# Shaping a nanobody against a bacterial DUF4258 protein

The target is a bacterial protein containing a DUF4258 domain.

Target sequence: MFEVIDFSVHLLLKIEILKSHDINISKEIIEDIVRFPDKIEMGYKGRQIAQKGFDETHVLRVIYETKPEKILVITVYPGRRSRYEKD

The binding site spans helices and strands. The helical side offers H10, K14, I17, L18 and H21, with I23 in a nearby loop. The strand side includes H58, V59, I63, T75, Y77, P78 and G79, along with the basic residues R47, R61 and R80.

The binder is a nanobody, numbered sequentially along its chain rather than by an antibody scheme.

Starting sequence: QLQLVETGGGLVKPGGSLRLSCVVSGFTIDLFTMAWVRQAPGKELEWVSSIYSVEGITYYEDSVKGRFTISTDNAKNTLYLQMSSLKPEDTAVYYCARTLFFFTGDVSEFDHWGQGTQVTVSS

At the start, binder L31 and F32 in CDR1 rest against target I17. CDR2 lies mainly over the strands, and CDR3 reaches across both sides of the site. Every structure and every effect on binding here is computed, and none is measured. Each variant mutates the current lead, the best binder so far, and is compared with it.

## 1. V54->G + F102->R

Consider V54->G + F102->R, which is predicted to hurt binding badly. In the starting binder, V54 in CDR2 touches target H10, while F102 in CDR3 lies against target R61, Y77 and Y84. The variant cannot be placed reliably on the target. Glycine removes a small hydrophobic side chain and arginine brings positive charge toward target R61, so either could be responsible.

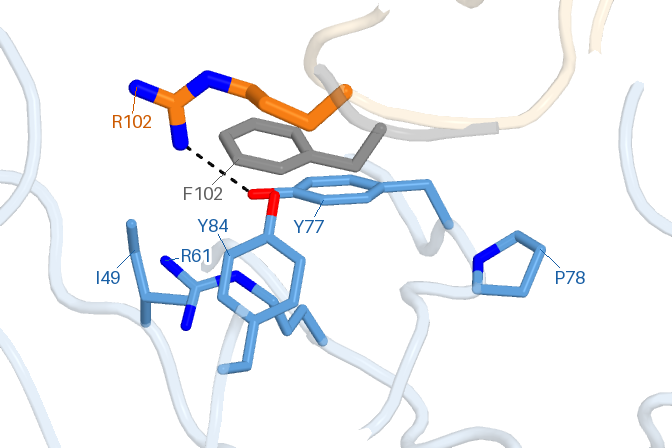
F102->R, with the old side chain in gray, the new one in orange, and target residues including R61, Y77 and Y84 in blue. In every panel, a dashed line is a polar contact in that particular model; the text counts only contacts that most of the models share.

## 2. L100->I + F103->G

Applied to the current lead, L100->I + F103->G favors predicted binding. In CDR3, I100 keeps leucine's contacts with target L18 and H21 and adds P78. Binder F103 has no stable partner, and its glycine replacement only grazes target Y84. Binder F102 also settles against target P78 and G79, suggesting a better seated loop, though the two effects cannot be separated. Both mutations carry forward.

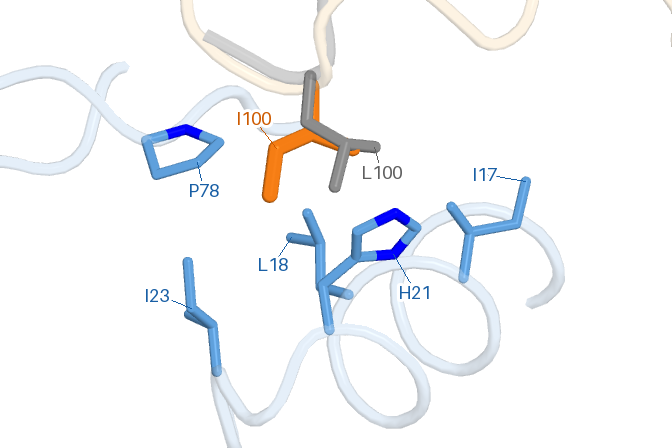
L100->I beside target L18, H21 and P78.

## 3. T28->S + E55->D + E109->D

With T28->S + E55->D + E109->D, the binder is expected to hold the target more firmly. Position 28 in CDR1 stays off the interface. In CDR2, the shorter D55 gives up a salt bridge to target R47. In CDR3, D109 pairs with target R80 and R83, where glutamate reaches only R80, and binder D106 also bridges to R83. Better charge pairing may explain the gain, but no mutation is isolated. All three join the current lead.

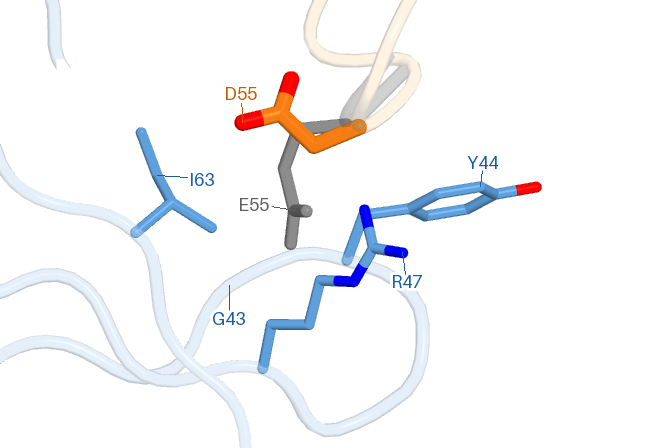
E55->D near target Y44, R47 and I63.

## 4. G103->R

Predicted affinity for the G103->R variant stays about the same. The binder's glycine has no persistent contact, and arginine merely brushes target R83. This CDR3 position seems to lie at the rim, where a long side chain gains and costs little. The current lead keeps glycine.

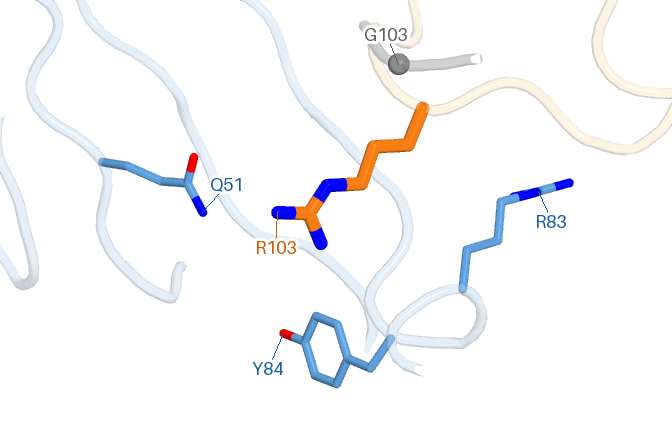
G103->R near target Q51, R83 and Y84.

## 5. V54->A + F102->L

The V54->A + F102->L change seems, by prediction, to hurt greatly. Binder V54 contacts target H10 and T75 and makes a backbone hydrogen bond to R47, whereas alanine only skims the surface. Leucine at binder position 102 keeps the backbone bond to target P78 but loses packing against V59, P78 and G79. Both smaller side chains probably leave space unfilled.

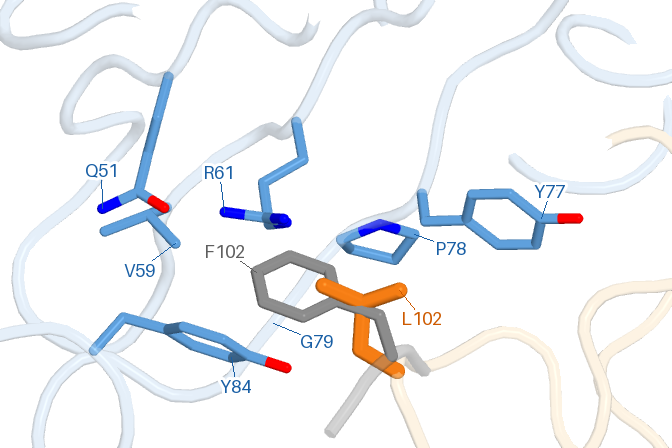
F102->L among target V59, R61, Y77, P78 and G79.

## 6. D30->S + Y52->I + F101->Y

With D30->S + Y52->I + F101->Y, the modelled complex stays about as strong as before. Binder S30 preserves the backbone bond to target H10, and I52 still meets target Y77. In CDR3, Y101 adds hydrogen bonds to target H58 and R80 but loses I23, and binder D106 loses its salt bridge. Gains and losses may cancel, and none of these mutations is kept.

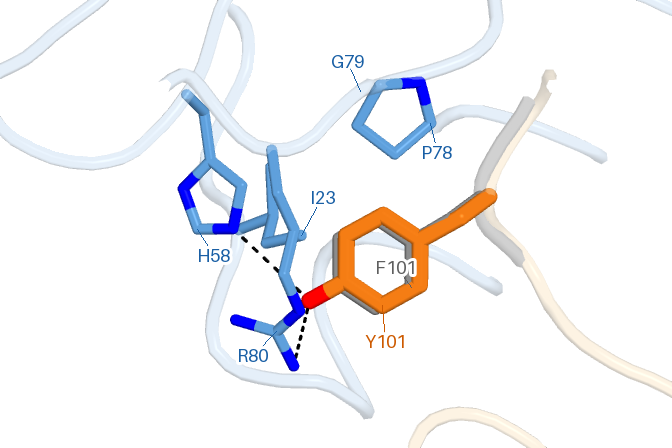
F101->Y beside target I23, H58 and R80.

## 7. Y52->N + D55->E + D106->R

Now take Y52->N + D55->E + D106->R, which leaves predicted binding about unchanged. Binder N52 still touches target Y77, and the longer E55 reaches a salt bridge with target R61. In exchange, R106 sits near the like charge of target R80, and binder positions 106 and 109 both lose their pairing with target R83. A gain in CDR2 may offset a loss in CDR3. The current lead stands.

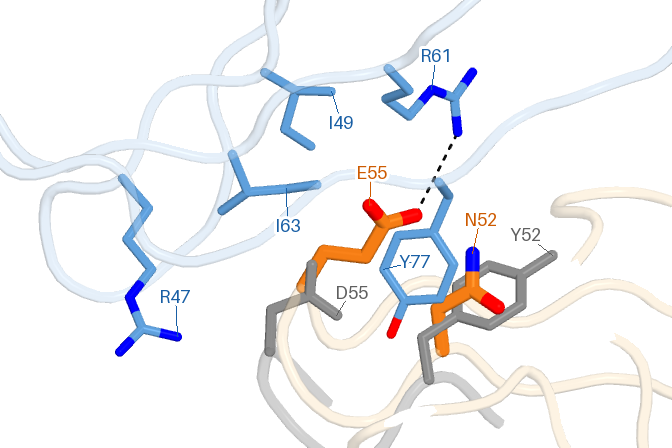
D55->E and Y52->N near target R47, R61, I63 and Y77.

## 8. V54->G + G56->D + F101->L

In the current lead, V54->G + G56->D + F101->L strongly disfavors computed binding. Binder G54 retains the backbone bond to target R47 but none of valine's packing. Binder F101 spans target I23, H58, P78, G79 and R80, while leucine covers only P78 and R80. D56 in CDR2 makes fuller contact with target Y44, apparently without making up for the lost hydrophobic surface.

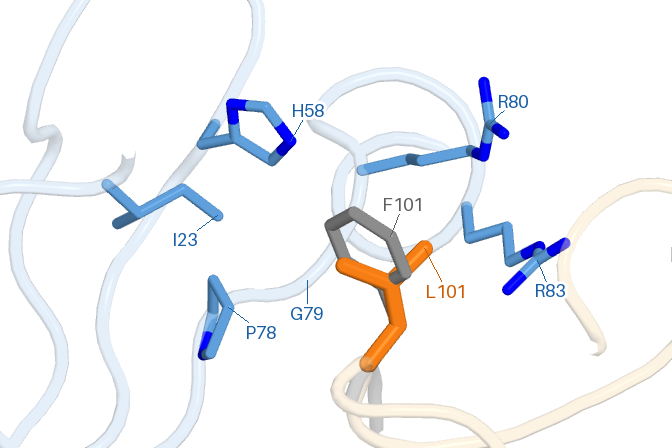
F101->L among target I23, H58, P78 and R80.

## 9. T33->Y + D55->Y + D109->W

With T33->Y + D55->Y + D109->W, the binder is predicted to hold the target far less firmly. Binder T33 and D55 make only glancing contacts, while D109 pairs with target R80 and R83. No dependable arrangement emerges for the variant. Tryptophan cannot form those salt bridges, and the new rings may crowd the interface, but the cause remains uncertain.

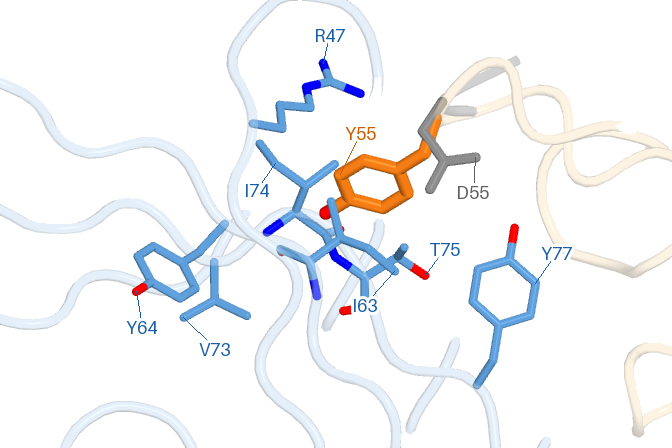
D55->Y, with the variant laid onto the earlier design's pose, near target R47, I63 and Y77.

## 10. I100->F + F101->I

Predicted affinity for I100->F + F101->I falls steeply. This exchange moves an aromatic ring one step along CDR3. F100 gains target I23 but loses P78, and I101 loses target I23, H58 and R80. Binder F102 also lets go of target R61 and G79. The loop's composition is identical, so the placement of each shape appears to matter beyond hydrophobicity alone.

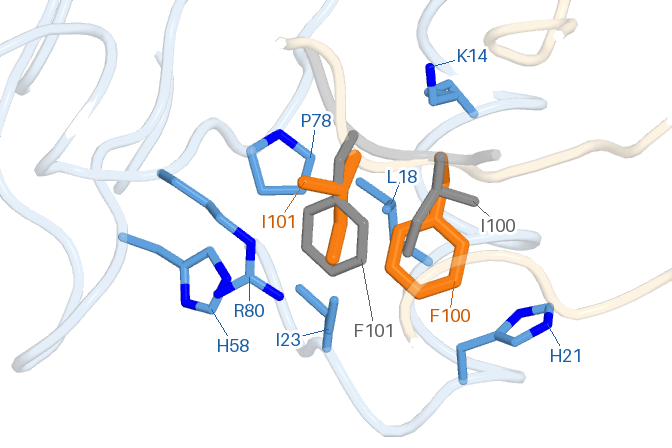
I100->F and F101->I among target L18, H21, I23, H58 and P78.

## 11. F32->I + F102->A

The F32->I + F102->A change appears to hurt modelled binding. In CDR1, isoleucine fails to maintain phenylalanine's contact with target I17. Binder A102 keeps its backbone bond to target P78, but of the ring's packing partners only target Y77 remains. Losing either ring could contribute.

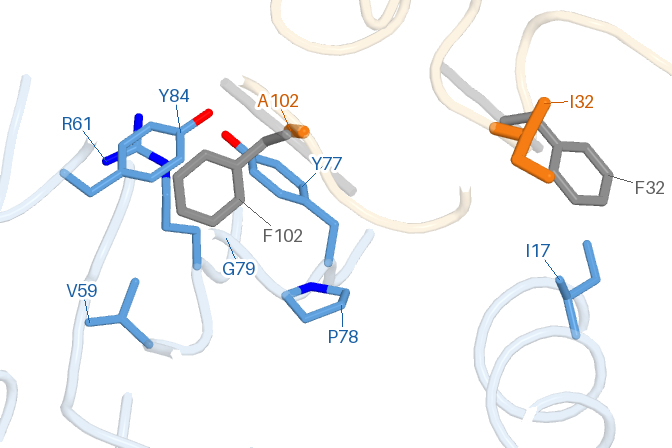
F102->A and F32->I with target I17, V59, R61 and Y77.

## 12. F102->L

Owing to F102->L alone, the complex is predicted to weaken. Leucine retains target Y77 and Y84 and the backbone bond, but no longer lies against target V59, R61, P78 or G79. Binder Y59 also loses its hydrogen bond to target R61. A broad, flat ring probably covers these strands better than a branched chain. The larger drop in variant 5 suggests that V54->A carries a cost of its own there.

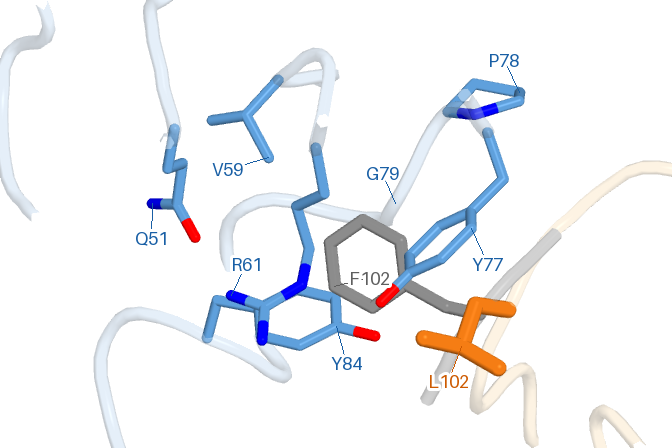
F102->L beside target V59, R61, Y77 and Y84.

## 13. D55->V + I100->Y

Next comes D55->V + I100->Y, which is expected to hurt binding severely. Binder I100 fits against target L18, H21 and P78, and D55 sits loosely near target R47. The variant's position is too uncertain to read contacts from. Tyrosine may be too bulky for isoleucine's place, while valine removes an acid near a basic surface.

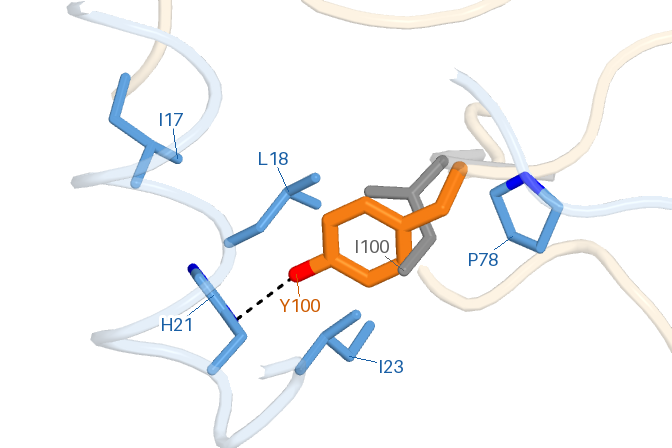
I100->Y near target L18, H21, I23 and P78.

## 14. L31->G + V54->N + F102->Y

Applied to the current lead, L31->G + V54->N + F102->Y heavily disfavors predicted binding. In CDR1, glycine gives up leucine's packing against target H10 and I17. In CDR2, polar N54 makes only faint contacts. Binder Y102 keeps most of phenylalanine's partners and adds a hydrogen bond to target Q51. The contacts point toward binder positions 31 and 54, although tyrosine may share the cost.

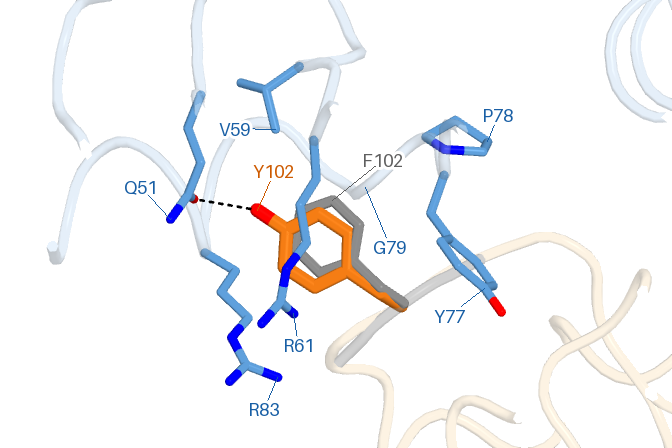
F102->Y among target Q51, V59, R61 and Y77.

## 15. I100->F + F101->L + F102->Y

With I100->F + F101->L + F102->Y, the binder's computed hold is much looser. F100 adds target I23, but L101 loses target I23, H58 and G79. Binder Y102 loses packing against target V59, P78 and G79, and the salt bridges to target R83 disappear. As in variant 10, a ring at binder position 100 does not seem to replace one at 101.

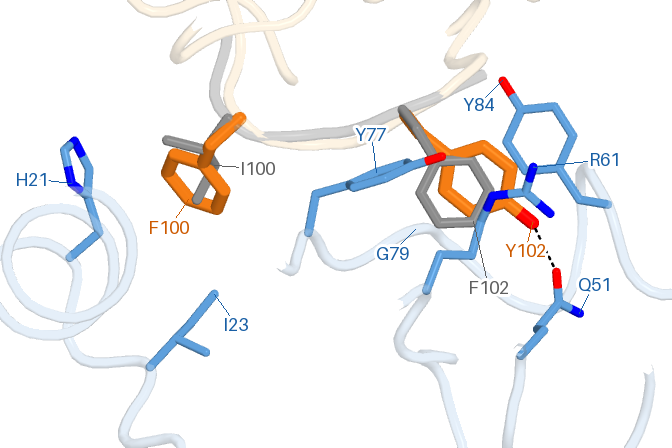
F102->Y and I100->F with target H21, I23, R61 and Y77.

## 16. F101->Y

Predicted affinity for the F101->Y variant rises sharply. Tyrosine keeps the ring's contacts with target I23, H58, P78, G79 and R80 and adds a hydrogen bond to H58. Its hydroxyl plausibly supplies a polar partner without sacrificing packing. Binder Y52 also gains contact with target T75, and V54 trades its bond to target R47 for contact with target I63. In variant 6, the accompanying mutations probably mask this benefit. This variant becomes the current lead.

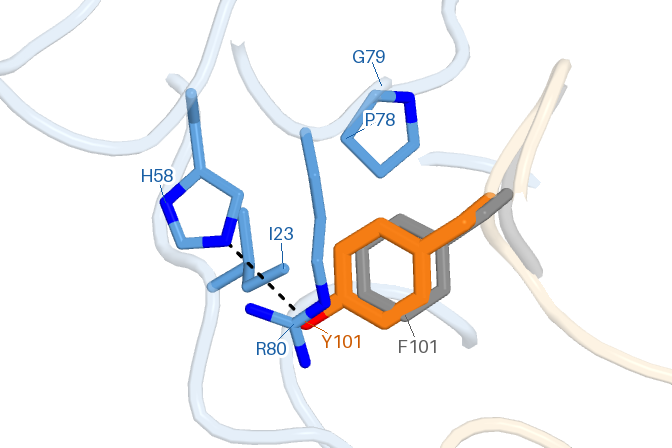
F101->Y among target I23, H58, P78, G79 and R80.

## 17. Y52->N

The Y52->N change is predicted to hurt. In the current lead, Y52 hydrogen bonds to target K14 and T75 and leans on T75 and Y77. Asparagine keeps only the Y77 contact, probably for lack of reach, and binder D55 loses its hold on target Y77. Variant 7 shows no net penalty, but it has other mutations and starts from a lead whose Y52 is less engaged.

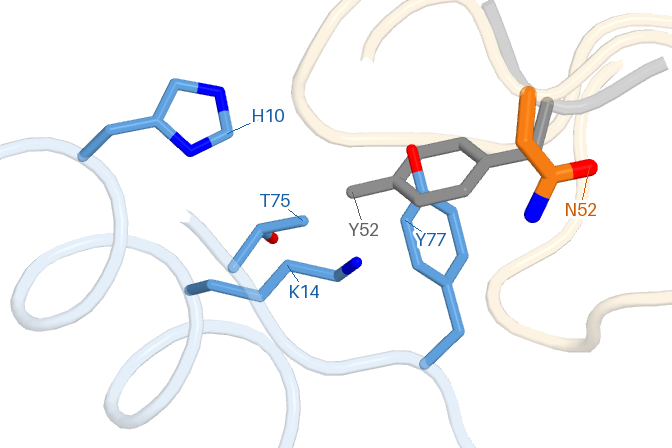
Y52->N near target K14, T75 and Y77.

## 18. L31->Y + Y101->D

Owing to L31->Y + Y101->D, the modelled complex weakens greatly. Binder Y31 spreads over target H10, L13, K14 and I17. However, D101 abandons all of tyrosine's partners and touches only target Y77, while its CDR3 neighbors lose target P78 and V59 packing. A small charged group in the aromatic ring's place is the likelier cause, though it is not tested alone.

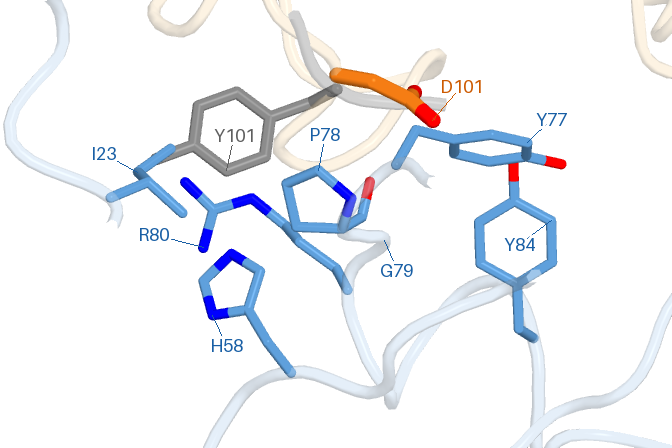
Y101->D near target H58, Y77, P78 and R80.

## 19. G56->Y + F102->L

Let's look at G56->Y + F102->L, which greatly hurts predicted binding. Binder Y56 rests on target Y44, which glycine hardly reaches, but neighboring D55 loses its hydrogen bond to target Y77. Binder L102 again sheds packing against target V59, R61, P78 and G79. This echoes variant 12, and the rearranged CDR2 may add to the cost.

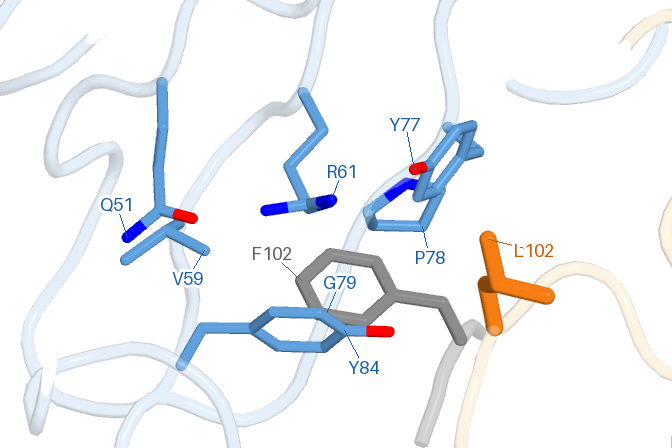
F102->L with target V59, R61, Y77, P78 and Y84.

## What the target wants from a binder

The best design overall is variant 16, whose predicted binding is far better than the start's. It carries T28->S + E55->D + L100->I + F101->Y + F103->G + E109->D.

Final sequence: QLQLVETGGGLVKPGGSLRLSCVVSGFSIDLFTMAWVRQAPGKELEWVSSIYSVDGITYYEDSVKGRFTISTDNAKNTLYLQMSSLKPEDTAVYYCARTIYFGTGDVSDFDHWGQGTQVTVSS

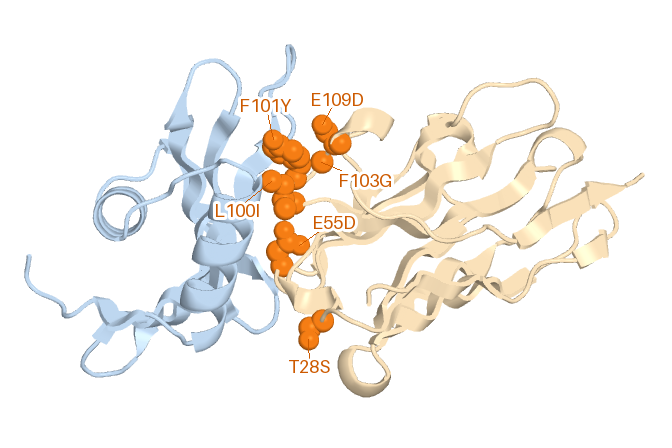
The whole final complex, with the target in pale blue, the binder in pale orange, and side chains that differ from the start as orange spheres.

The predictions favor an interface centered on binder positions 100 to 102. A compact aliphatic side chain at 100 suits target L18, H21 and P78. Tyrosine at 101 combines broad ring contact with a hydrogen bond to target H58. Phenylalanine at 102 covers target V59, R61 and Y77 while its backbone bonds to P78. Single mutations support the choices at 101 and 102, as well as tyrosine at binder position 52, which reaches target K14 and T75.

With less certainty, because the mutations come in groups, the predictions favor hydrophobic binder residues at 31 and 32 against target I17, valine at 54, and an acid at 109 facing target R80. Binder position 103 accepts either glycine or arginine.

They disfavor replacing the rings at binder positions 101 and 102 with aliphatic or charged side chains. Variants that put a ring at 100, shrink V54 or make it polar, or swap the acids at 55 and 109 for hydrophobic groups also fare poorly, though always alongside other mutations.